The target is the chemotaxis protein CheW from Moritella; the sequence used here may be one domain of it.

Target sequence: MEYSMLADIDTGEQSSQFLTFIMADEEYGVEILDVQEIRGWEPCTEIPNMPQYVKGGINLRGTIVPIVDLRQKFGFNNIKYITTTVVIVVKVLVEDKSKTMGLVVDAVSDVHTIAHSDINLPPQLGLDTGPRVIRGLVSIRDKMVVLLSSSLLLDLNQFQNIEQINEHKTQQPMATND

Starting binder, a 75-residue minibinder: PTAAELVRAGRRVYRRLLASTDDDEQDRLLEEQLEILDEIKDIYLRTGDPGVLAGYLEIFKNRIAAIHKIQASRQ

Structure prediction before any mutation:
Amino acid sequence: MEYSMLADIDTGEQSSQFLTFIMADEEYGVEILDVQEIRGWEPCTEIPNMPQYVKGGINLRGTIVPIVDLRQKFGFNNIKYITTTVVIVVKVLVEDKSKTMGLVVDAVSDVHTIAHSDINLPPQLGLDTGPRVIRGLVSIRDKMVVLLSSSLLLDLNQFQNIEQINEHKTQQPMATND
Amino acid sequence: PTAAELVRAGRRVYRRLLASTDDDEQDRLLEEQLEILDEIKDIYLRTGDPGVLAGYLEIFKNRIAAIHKIQASRQ
Repeated sequence: MEYSMLADIDTGEQSSQFLTFIMADEEYGVEILDVQEIRGWEPCTEIPNMPQYVKGGINLRGTIVPIVDLRQKFGFNNIKYITTTVVIVVKVLVEDKSKTMGLVVDAVSDVHTIAHSDINLPPQLGLDTGPRVIRGLVSIRDKMVVLLSSSLLLDLNQFQNIEQINEHKTQQPMATND
Repeated sequence: PTAAELVRAGRRVYRRLLASTDDDEQDRLLEEQLEILDEIKDIYLRTGDPGVLAGYLEIFKNRIAAIHKIQASRQ
């Protein structure tokens, strides 16, 4: 018989809230507290010499934010930019630096509170291939949801050029732009 | 403003979004809603108050519903 202590330890630190979204008819999620905003897709300024899945950048309060088509990054082929297409702007702290990225997805879905004990570790398939950003899998109403790590999505190795641009601006400040 | 006042303001913005058919008004209301969400989130990050988090989640879900409605109407 399982001890009912879980009801007594039901604190926020044992669960997290996720914003879920759709790509290729599958449901994905990121921690909602990492989400800075949700906006409709709009074409953005191209950044030269970036992978195709980097659709460009926007100037968000003085910081250039890369807009990444997550569907392209995950290798999906049915990429459309239509009225339901959204950008989820995610912001995290990495090594005491704030990093922000926009994720283009097919649609926003819902918000769920997920107990950490309900998150299953991803299978160890193709660790040398595919995206290494999966935090885990969870079943919500008999549907599998793929939970992503916001910090791994913003991995420095994938966006070093954009970070160098933002760091260059900081080291050579535009002081006349007050 | 308190978190409770911000949540009430967010509910008012949501009701106006549901009633609006003007694209410019909808865009302005969505921006106001985002500002409210940011303020509630800041209070939660300072206080850790579960009631503030619950309010934040309510207004965030309202925003998702408003975006869906607007997208459907602008096809």

Nothing here was measured in the lab: the structures and the binding effects are all computational predictions.

## T21S with D38W

This double mutant changes T21, in a loop of the binder, to serine and D38, on the binder's helix 2, to tryptophan. It outperforms the starting design in silico by a wide margin. Residue 21 has no steady contact with the target before or after. D38 only grazes the target's Q36, while W38 packs against the target's Q36 and R61, and its side chain hydrogen-bonds to the backbone of Q36. Nearby, the binder's E31 picks up a salt bridge with the target's R61. A likely reason is size: a broad aromatic side chain can cover target surface that a short aspartate cannot. The contacts point to W38, though the two mutations were not modelled separately. Both are carried forward, and this becomes the working design.

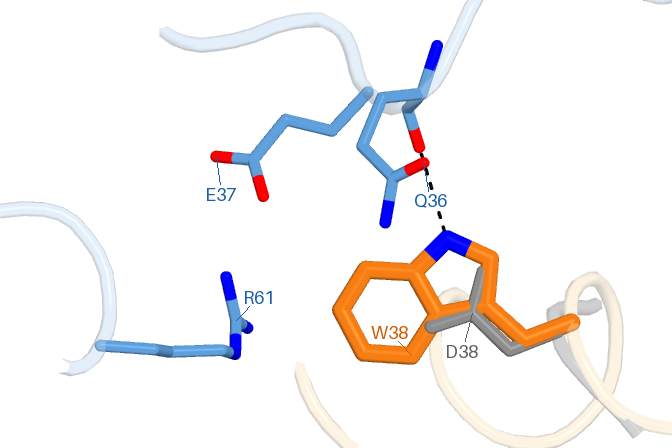
Close-up of D38W, with the old side chain in gray, the new one in orange and the target's Q36, E37 and R61 in blue. Here and below, any dashes link polar atoms that lie close in one sampled model; the text goes by what most predictions agree on, which may be fewer bonds.

## Y56K with Q71N

Both mutations fall on the binder's helix 3: Y56 becomes lysine and Q71 becomes asparagine. The modelled interaction gets much weaker, and the working design stays as it was. In that design, Y56 lightly touches the target's I32, L33 and V35, a largely greasy patch. Q71 packs on the target's T84, and its side chain hydrogen-bonds to the backbone of T83 and T84. For the mutant, the model does not settle on a reliable placement, so there are no new contacts to compare. Putting a charge beside a greasy patch and shortening a polar side chain could each plausibly hurt, but this pair cannot say which matters more.

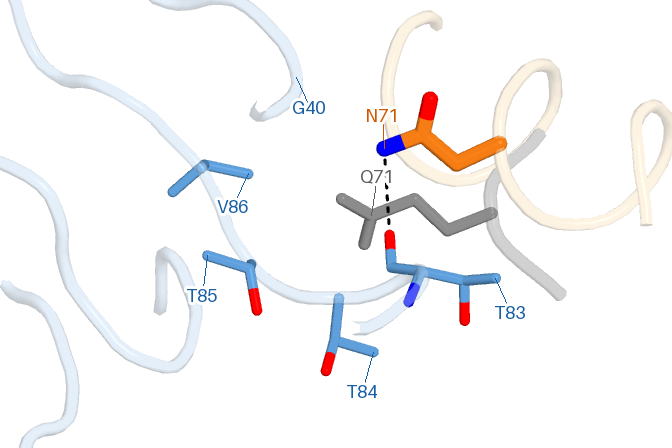
Close-up of Q71N, with the target's G40, T83, T84, T85 and V86.

## Y56F

Here Y56 on helix 3 becomes phenylalanine, which keeps the aromatic ring but drops the hydroxyl. The mutant underperforms the working design in silico, so tyrosine stays. The ring does gain something: F56 packs on the target's L33, where Y56 made only light contact with I32, L33 and V35. Elsewhere, however, the binder's R63 loses the hydrogen bond from its side chain to the backbone of the target's I38. That lost polar contact may outweigh the extra greasy one, although the contacts do not show how a change at 56 reaches R63.

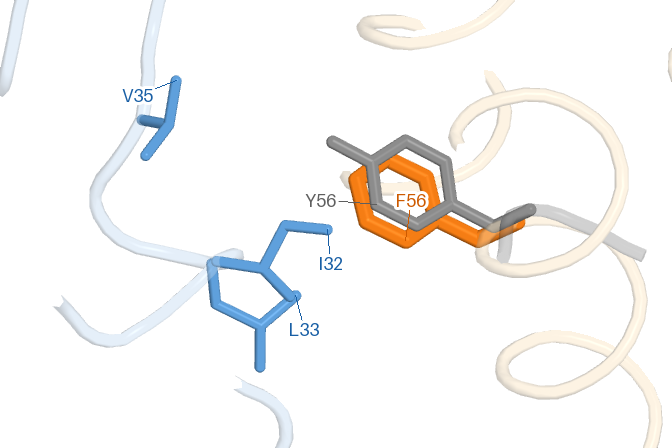
Close-up of Y56F, with the target's I32, L33 and V35.

## I64F

I64 sits on helix 3, facing the target's L19, V108 and D110, and this mutation replaces it with phenylalanine. The modelled interaction becomes far weaker, and isoleucine is kept. The isoleucine packs on all three of those target residues, but the model finds no dependable position for the mutant. Phenylalanine is just as greasy but bulkier, so the likeliest problem is room: the space beside these residues may suit a medium-sized side chain and not a large ring.

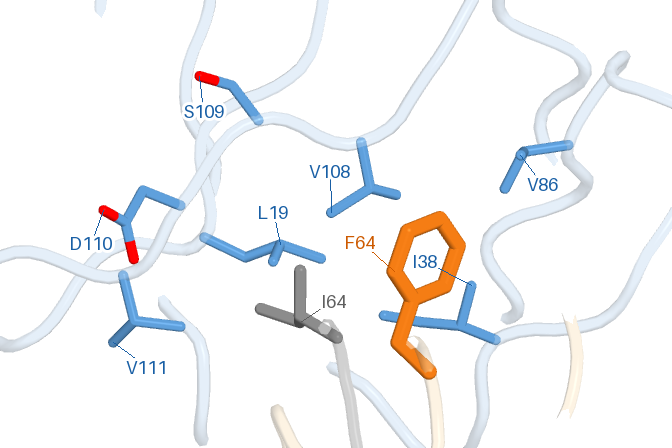
Close-up of I64F, with the target's L19, I38, V86, V108, S109, D110 and V111.

## W38R

This mutation returns to position 38 on helix 2 and swaps the tryptophan for arginine. The mutant falls far behind the working design in silico, and W38 stays. The tryptophan packs on the target's Q36 and R61 and hydrogen-bonds through its side chain to the backbone of Q36. With arginine, the predicted complex is no longer well defined. Charge offers a simple explanation: arginine is positive, and so is the target's R61, which lies right beside this position.

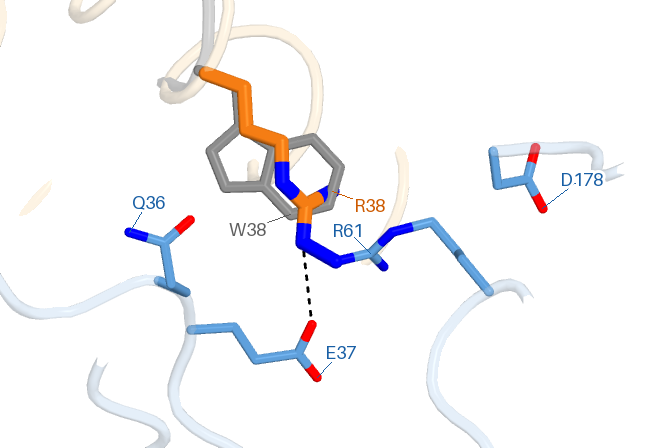
Close-up of W38R, with the target's Q36, E37, R61 and D178.

## F60L

F60, on helix 3, becomes leucine, exchanging an aromatic ring for a smaller branched chain. In silico the mutant does much worse, and the phenylalanine remains. F60 packs on four greasy target residues at once: L19, I32, V35 and I38. Once it is leucine, the model cannot place the binder with confidence. Leucine is greasy too, so greasiness alone does not seem to be enough; the inference is that the patch needs the larger, aromatic side chain to fill it.

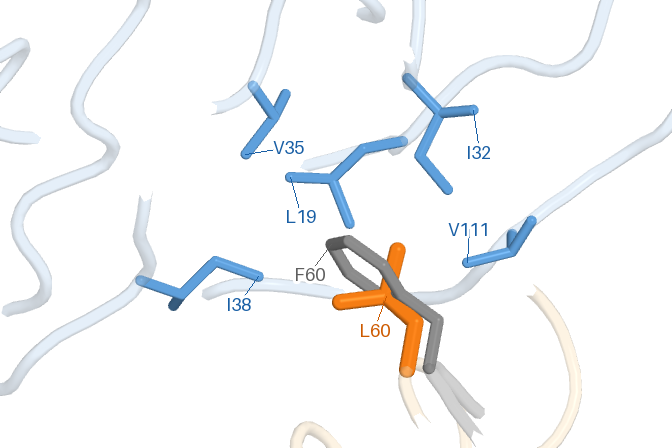
Close-up of F60L, with the target's L19, I32, V35, I38 and V111.

## Q71H with Q75I

This double mutant changes two glutamines near the end of the binder: Q71 on helix 3 to histidine, and Q75 in the final loop to isoleucine. The modelled interaction gets weaker, and both glutamines are retained. Q71 had hydrogen-bonded to the backbone of the target's T83 and T84 and packed on T84; H71 instead packs on G40. Q75 had hydrogen-bonded to T83; I75 packs on T83 without that bond. The binder's R63 also gains packing on the target's I38. The new packing probably does not repay the lost hydrogen bonds, but the pair does not show which mutation costs more.

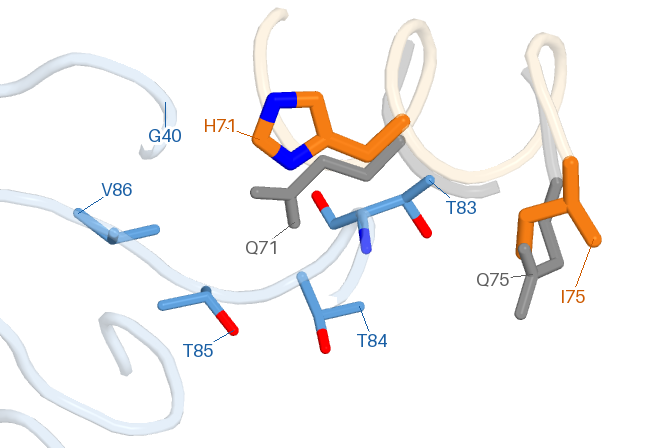
Close-up of Q71H and Q75I, with the target's G40, T83, T84, T85 and V86.

## K41I

K41 on helix 2 becomes isoleucine, so a long, positively charged side chain gives way to a short, greasy one. The mutant underperforms badly in silico, and the lysine is kept. K41 packs on the target's L33, and its side chain hydrogen-bonds to the backbone of L33 and V35. The isoleucine version has no trustworthy predicted placement. Isoleucine's side chain cannot hydrogen-bond at all, so the loss of those two backbone contacts is a reasonable explanation.

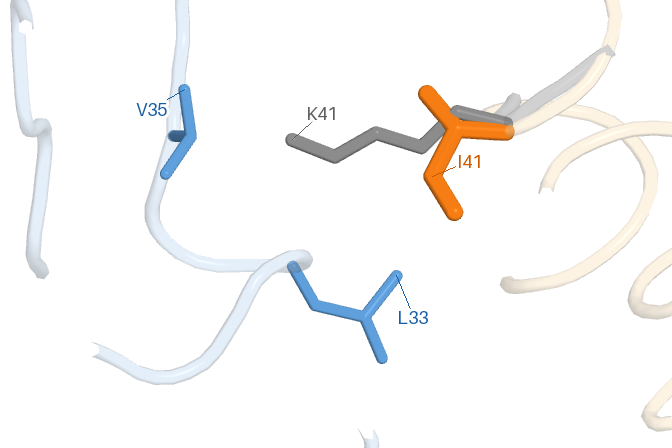
Close-up of K41I, with the mutant laid onto the earlier design's pose and the target's L33 and V35 shown.

## L34F

L34 on helix 2 becomes phenylalanine, a larger greasy side chain. The mutant comes out weaker than the working design in the predictions, and leucine stays. At the position itself little changes, since both side chains pack on the target's E37. The differences are around it. The binder's E35 gains a salt bridge with the target's R61, but E31 now sits near E37, negative beside negative. W38 loses its hydrogen bond to the backbone of Q36, and I64 loses its packing on D110. The added bulk may disturb neighboring contacts that were already working.

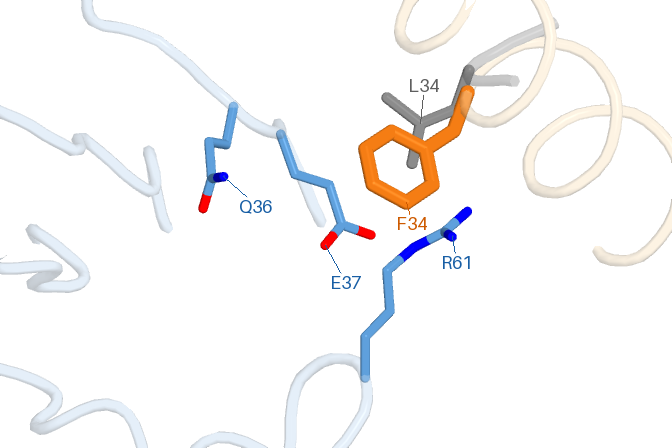
Close-up of L34F, with the target's Q36, E37 and R61.

## K41R with Q71R

This double mutant places arginine at position 41 on helix 2 and at position 71 on helix 3. It performs about level with the working design in silico, so neither mutation is carried forward. R41 still packs on the target's L33 and hydrogen-bonds to its backbone, but loses the bond to V35. R71 packs on G40 and T83, and its side chain hydrogen-bonds to the backbone of W41, I82 and T83. Elsewhere, the binder's L53 gains packing on Q17, and R63 and I64 gain packing on I38, while W38 no longer packs on Q36. Arginine keeps lysine's positive charge at 41 and is long and polar at 71, which may be why the gains and losses roughly cancel.

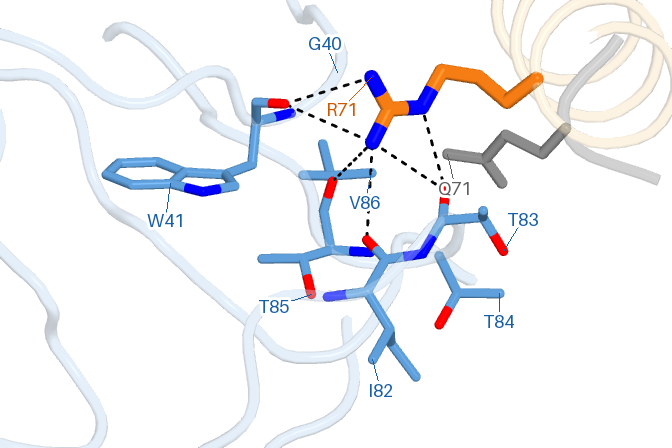
Close-up of Q71R, with the target's G40, W41, I82, T83, T84, T85 and V86.

## K41D

At position 41, lysine now becomes aspartate, reversing the charge. The modelled interaction weakens, and K41 remains in the working design. The binder also sits differently on the target. K41's contacts with L33 and V35 are replaced by packing on the target's Q124 and R132, with a salt bridge to R132. Aspartate is short and negative, so it probably cannot stand in for lysine at the original site, and the new salt bridge does not make up the difference in the prediction.

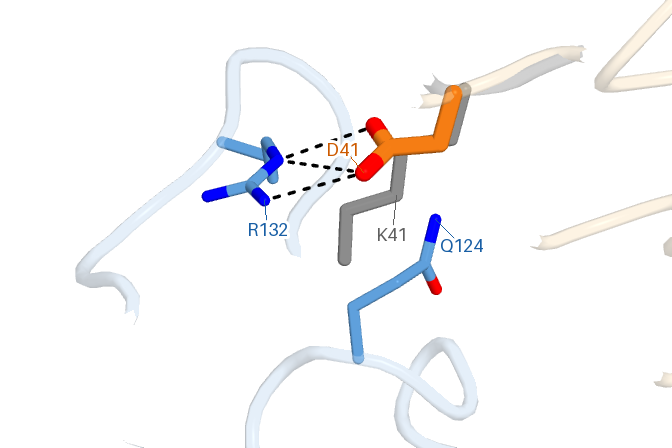
Close-up of K41D, with the old binder laid onto the new pose and the target's Q124 and R132 shown.

## Q75A

Q75, in the loop at the end of the binder, becomes alanine. The result is essentially unchanged in silico, and the working design keeps its glutamine. Q75 hydrogen-bonds to the target's T83, whereas A75 only brushes against it. Alanine's small side chain cannot form that bond, so the bond itself appears to add little to the predicted binding.

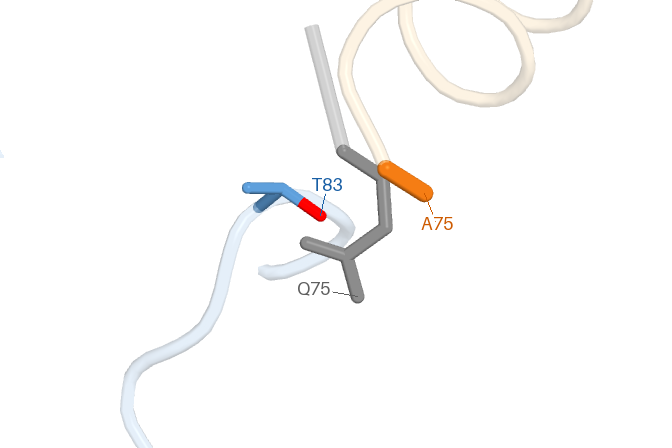
Close-up of Q75A, with the target's T83.

## H68K

H68 on helix 3 becomes lysine. This mutant outperforms the working design by a large margin in silico, so K68 is carried forward, joining S21 and W38 in a new working design. Both side chains pack on the target's V108. The histidine hydrogen-bonds to the backbone of V108, while the lysine does so to the backbone of the next residue, S109. Lysine's longer, more flexible chain may suit this edge better, but one hydrogen bond traded for another hardly accounts for so large a gain.

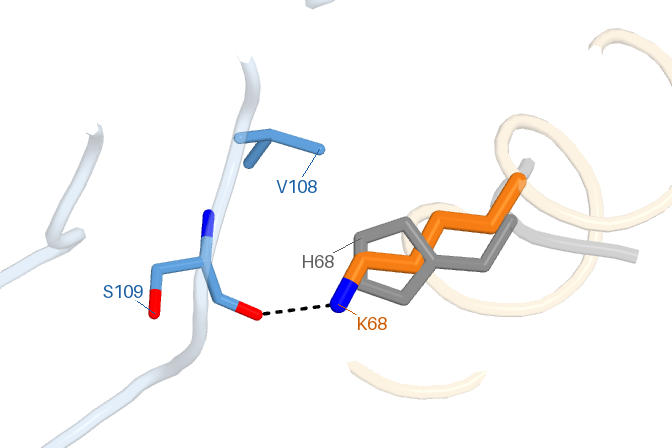
Close-up of H68K, with the target's V108 and S109.

## Y44M

Y44 on helix 2 becomes methionine, a flexible greasy side chain in place of an aromatic one. The mutant underperforms in silico, and tyrosine stays. Both residues pack on the target's L33, so the listed contacts do not reveal the cost. One possibility is that L33 is better covered by a flat ring than by a thin, flexible chain.

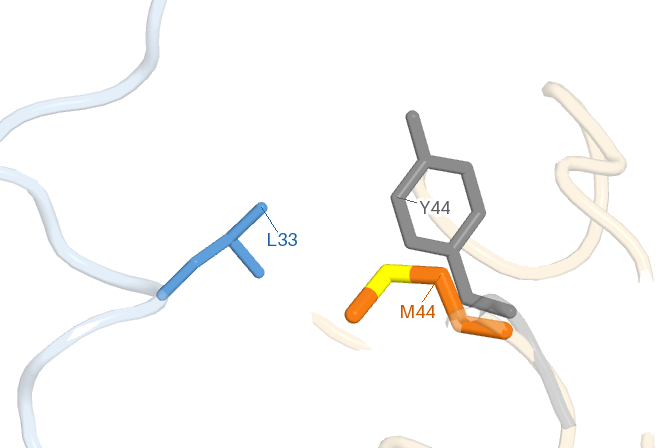
Close-up of Y44M, with the target's L33.

## W38K

Position 38 on helix 2 changes again, this time from tryptophan to lysine. The modelled interaction gets much weaker, and W38 is kept. Gone are the packing on the target's Q36 and R61 and the hydrogen bond to the backbone of Q36. What remains is K38 close to R61, two positive charges side by side. That repulsion, on top of the lost aromatic surface, is a plausible cause.

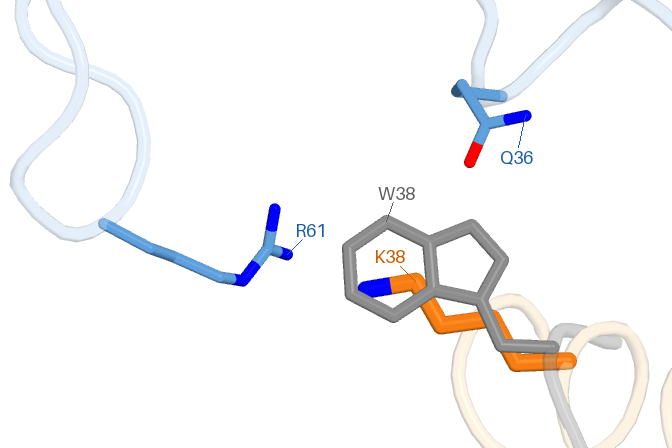
Close-up of W38K, with the target's Q36 and R61.

## E31G

E31 on helix 2 becomes glycine, which removes the side chain altogether. The predictions barely separate this mutant from the working design, and E31 stays. Glutamate forms a salt bridge with the target's R61; glycine has no steady contact with the target. Since opposite charges attract, a loss might be expected, yet this salt bridge seems to carry little weight in the model.

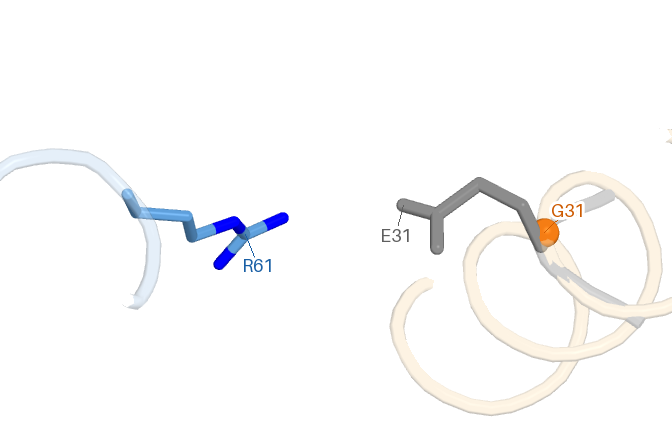
Close-up of E31G, with the target's R61.

## L34N with W38I

This double mutant changes two helix 2 residues: L34 to asparagine and W38 to isoleucine. It falls far short of the working design in silico, and neither mutation is adopted. L34 had packed on the target's E37, but N34 only skims Q36, E37 and R61. W38 loses its packing on Q36 and R61 and its hydrogen bond to the backbone of Q36, and I38 finds no steady partner. The binder's Q71 also stops packing on T83. Losing greasy surface at 34 and an aromatic ring at 38 probably both matter, but the pair does not divide the cost between them.

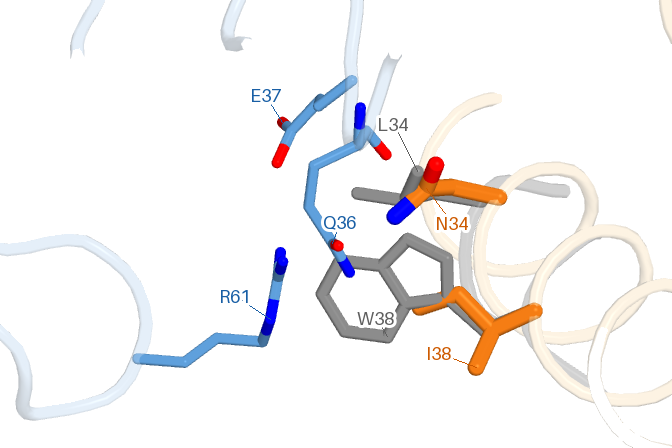
Close-up of L34N and W38I, with the target's Q36, E37 and R61.

## The design that comes out ahead

The best design overall is the start plus T21S, D38W and H68K, and it is predicted to be far stronger than the start.

Final binder sequence: PTAAELVRAGRRVYRRLLASSDDDEQDRLLEEQLEILWEIKDIYLRTGDPGVLAGYLEIFKNRIAAIKKIQASRQ

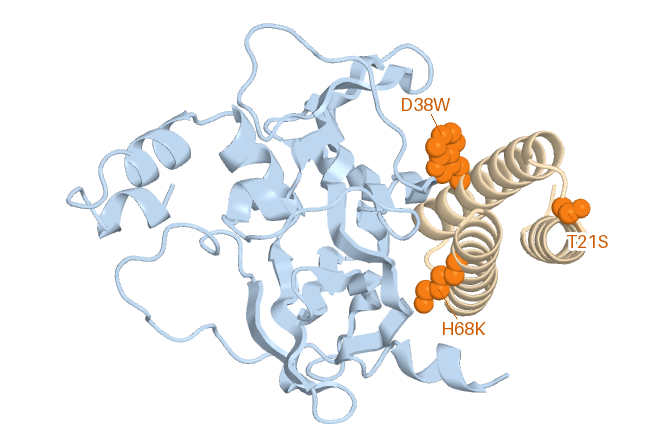
The whole final complex, with the target in pale blue, the binder in pale orange and the side chains that differ from the start as orange spheres.

## What this target wants from a binder

The predictions favor a greasy core on helix 3. F60 covers the target's L19, I32, V35 and I38, and leucine is a poor substitute there. I64 packs on V108 and D110, and phenylalanine in its place does badly, so this spot seems to want a medium-sized greasy side chain. L57 and I67 also pack in this region, but no mutant tests them.

On helix 2, position 38 favors tryptophan beside Q36 and R61. Arginine and lysine are both far worse there, so positive charge next to R61 is best avoided. Isoleucine also appears in a much weaker mutant, though alongside a change at 34. Position 41 calls for a long, positive side chain that can reach the backbone near L33: isoleucine and aspartate both lose out, while arginine is tolerated when paired with Q71R. Tyrosine is favored over methionine at 44 and over phenylalanine at 56, and leucine over phenylalanine at 34.

Toward the end of helix 3, lysine at 68 is strongly favored over histidine, for reasons the contacts only partly show. A long polar side chain looks sensible at 71, near the backbone of T83, but every change there came with another mutation, so that advice is tentative. The contacts made by E31 and Q75 appear dispensable one at a time. Overall, the predictions favor protecting the greasy core, the tryptophan at 38 and the positive charge at 41 before adding polar contacts at the edges.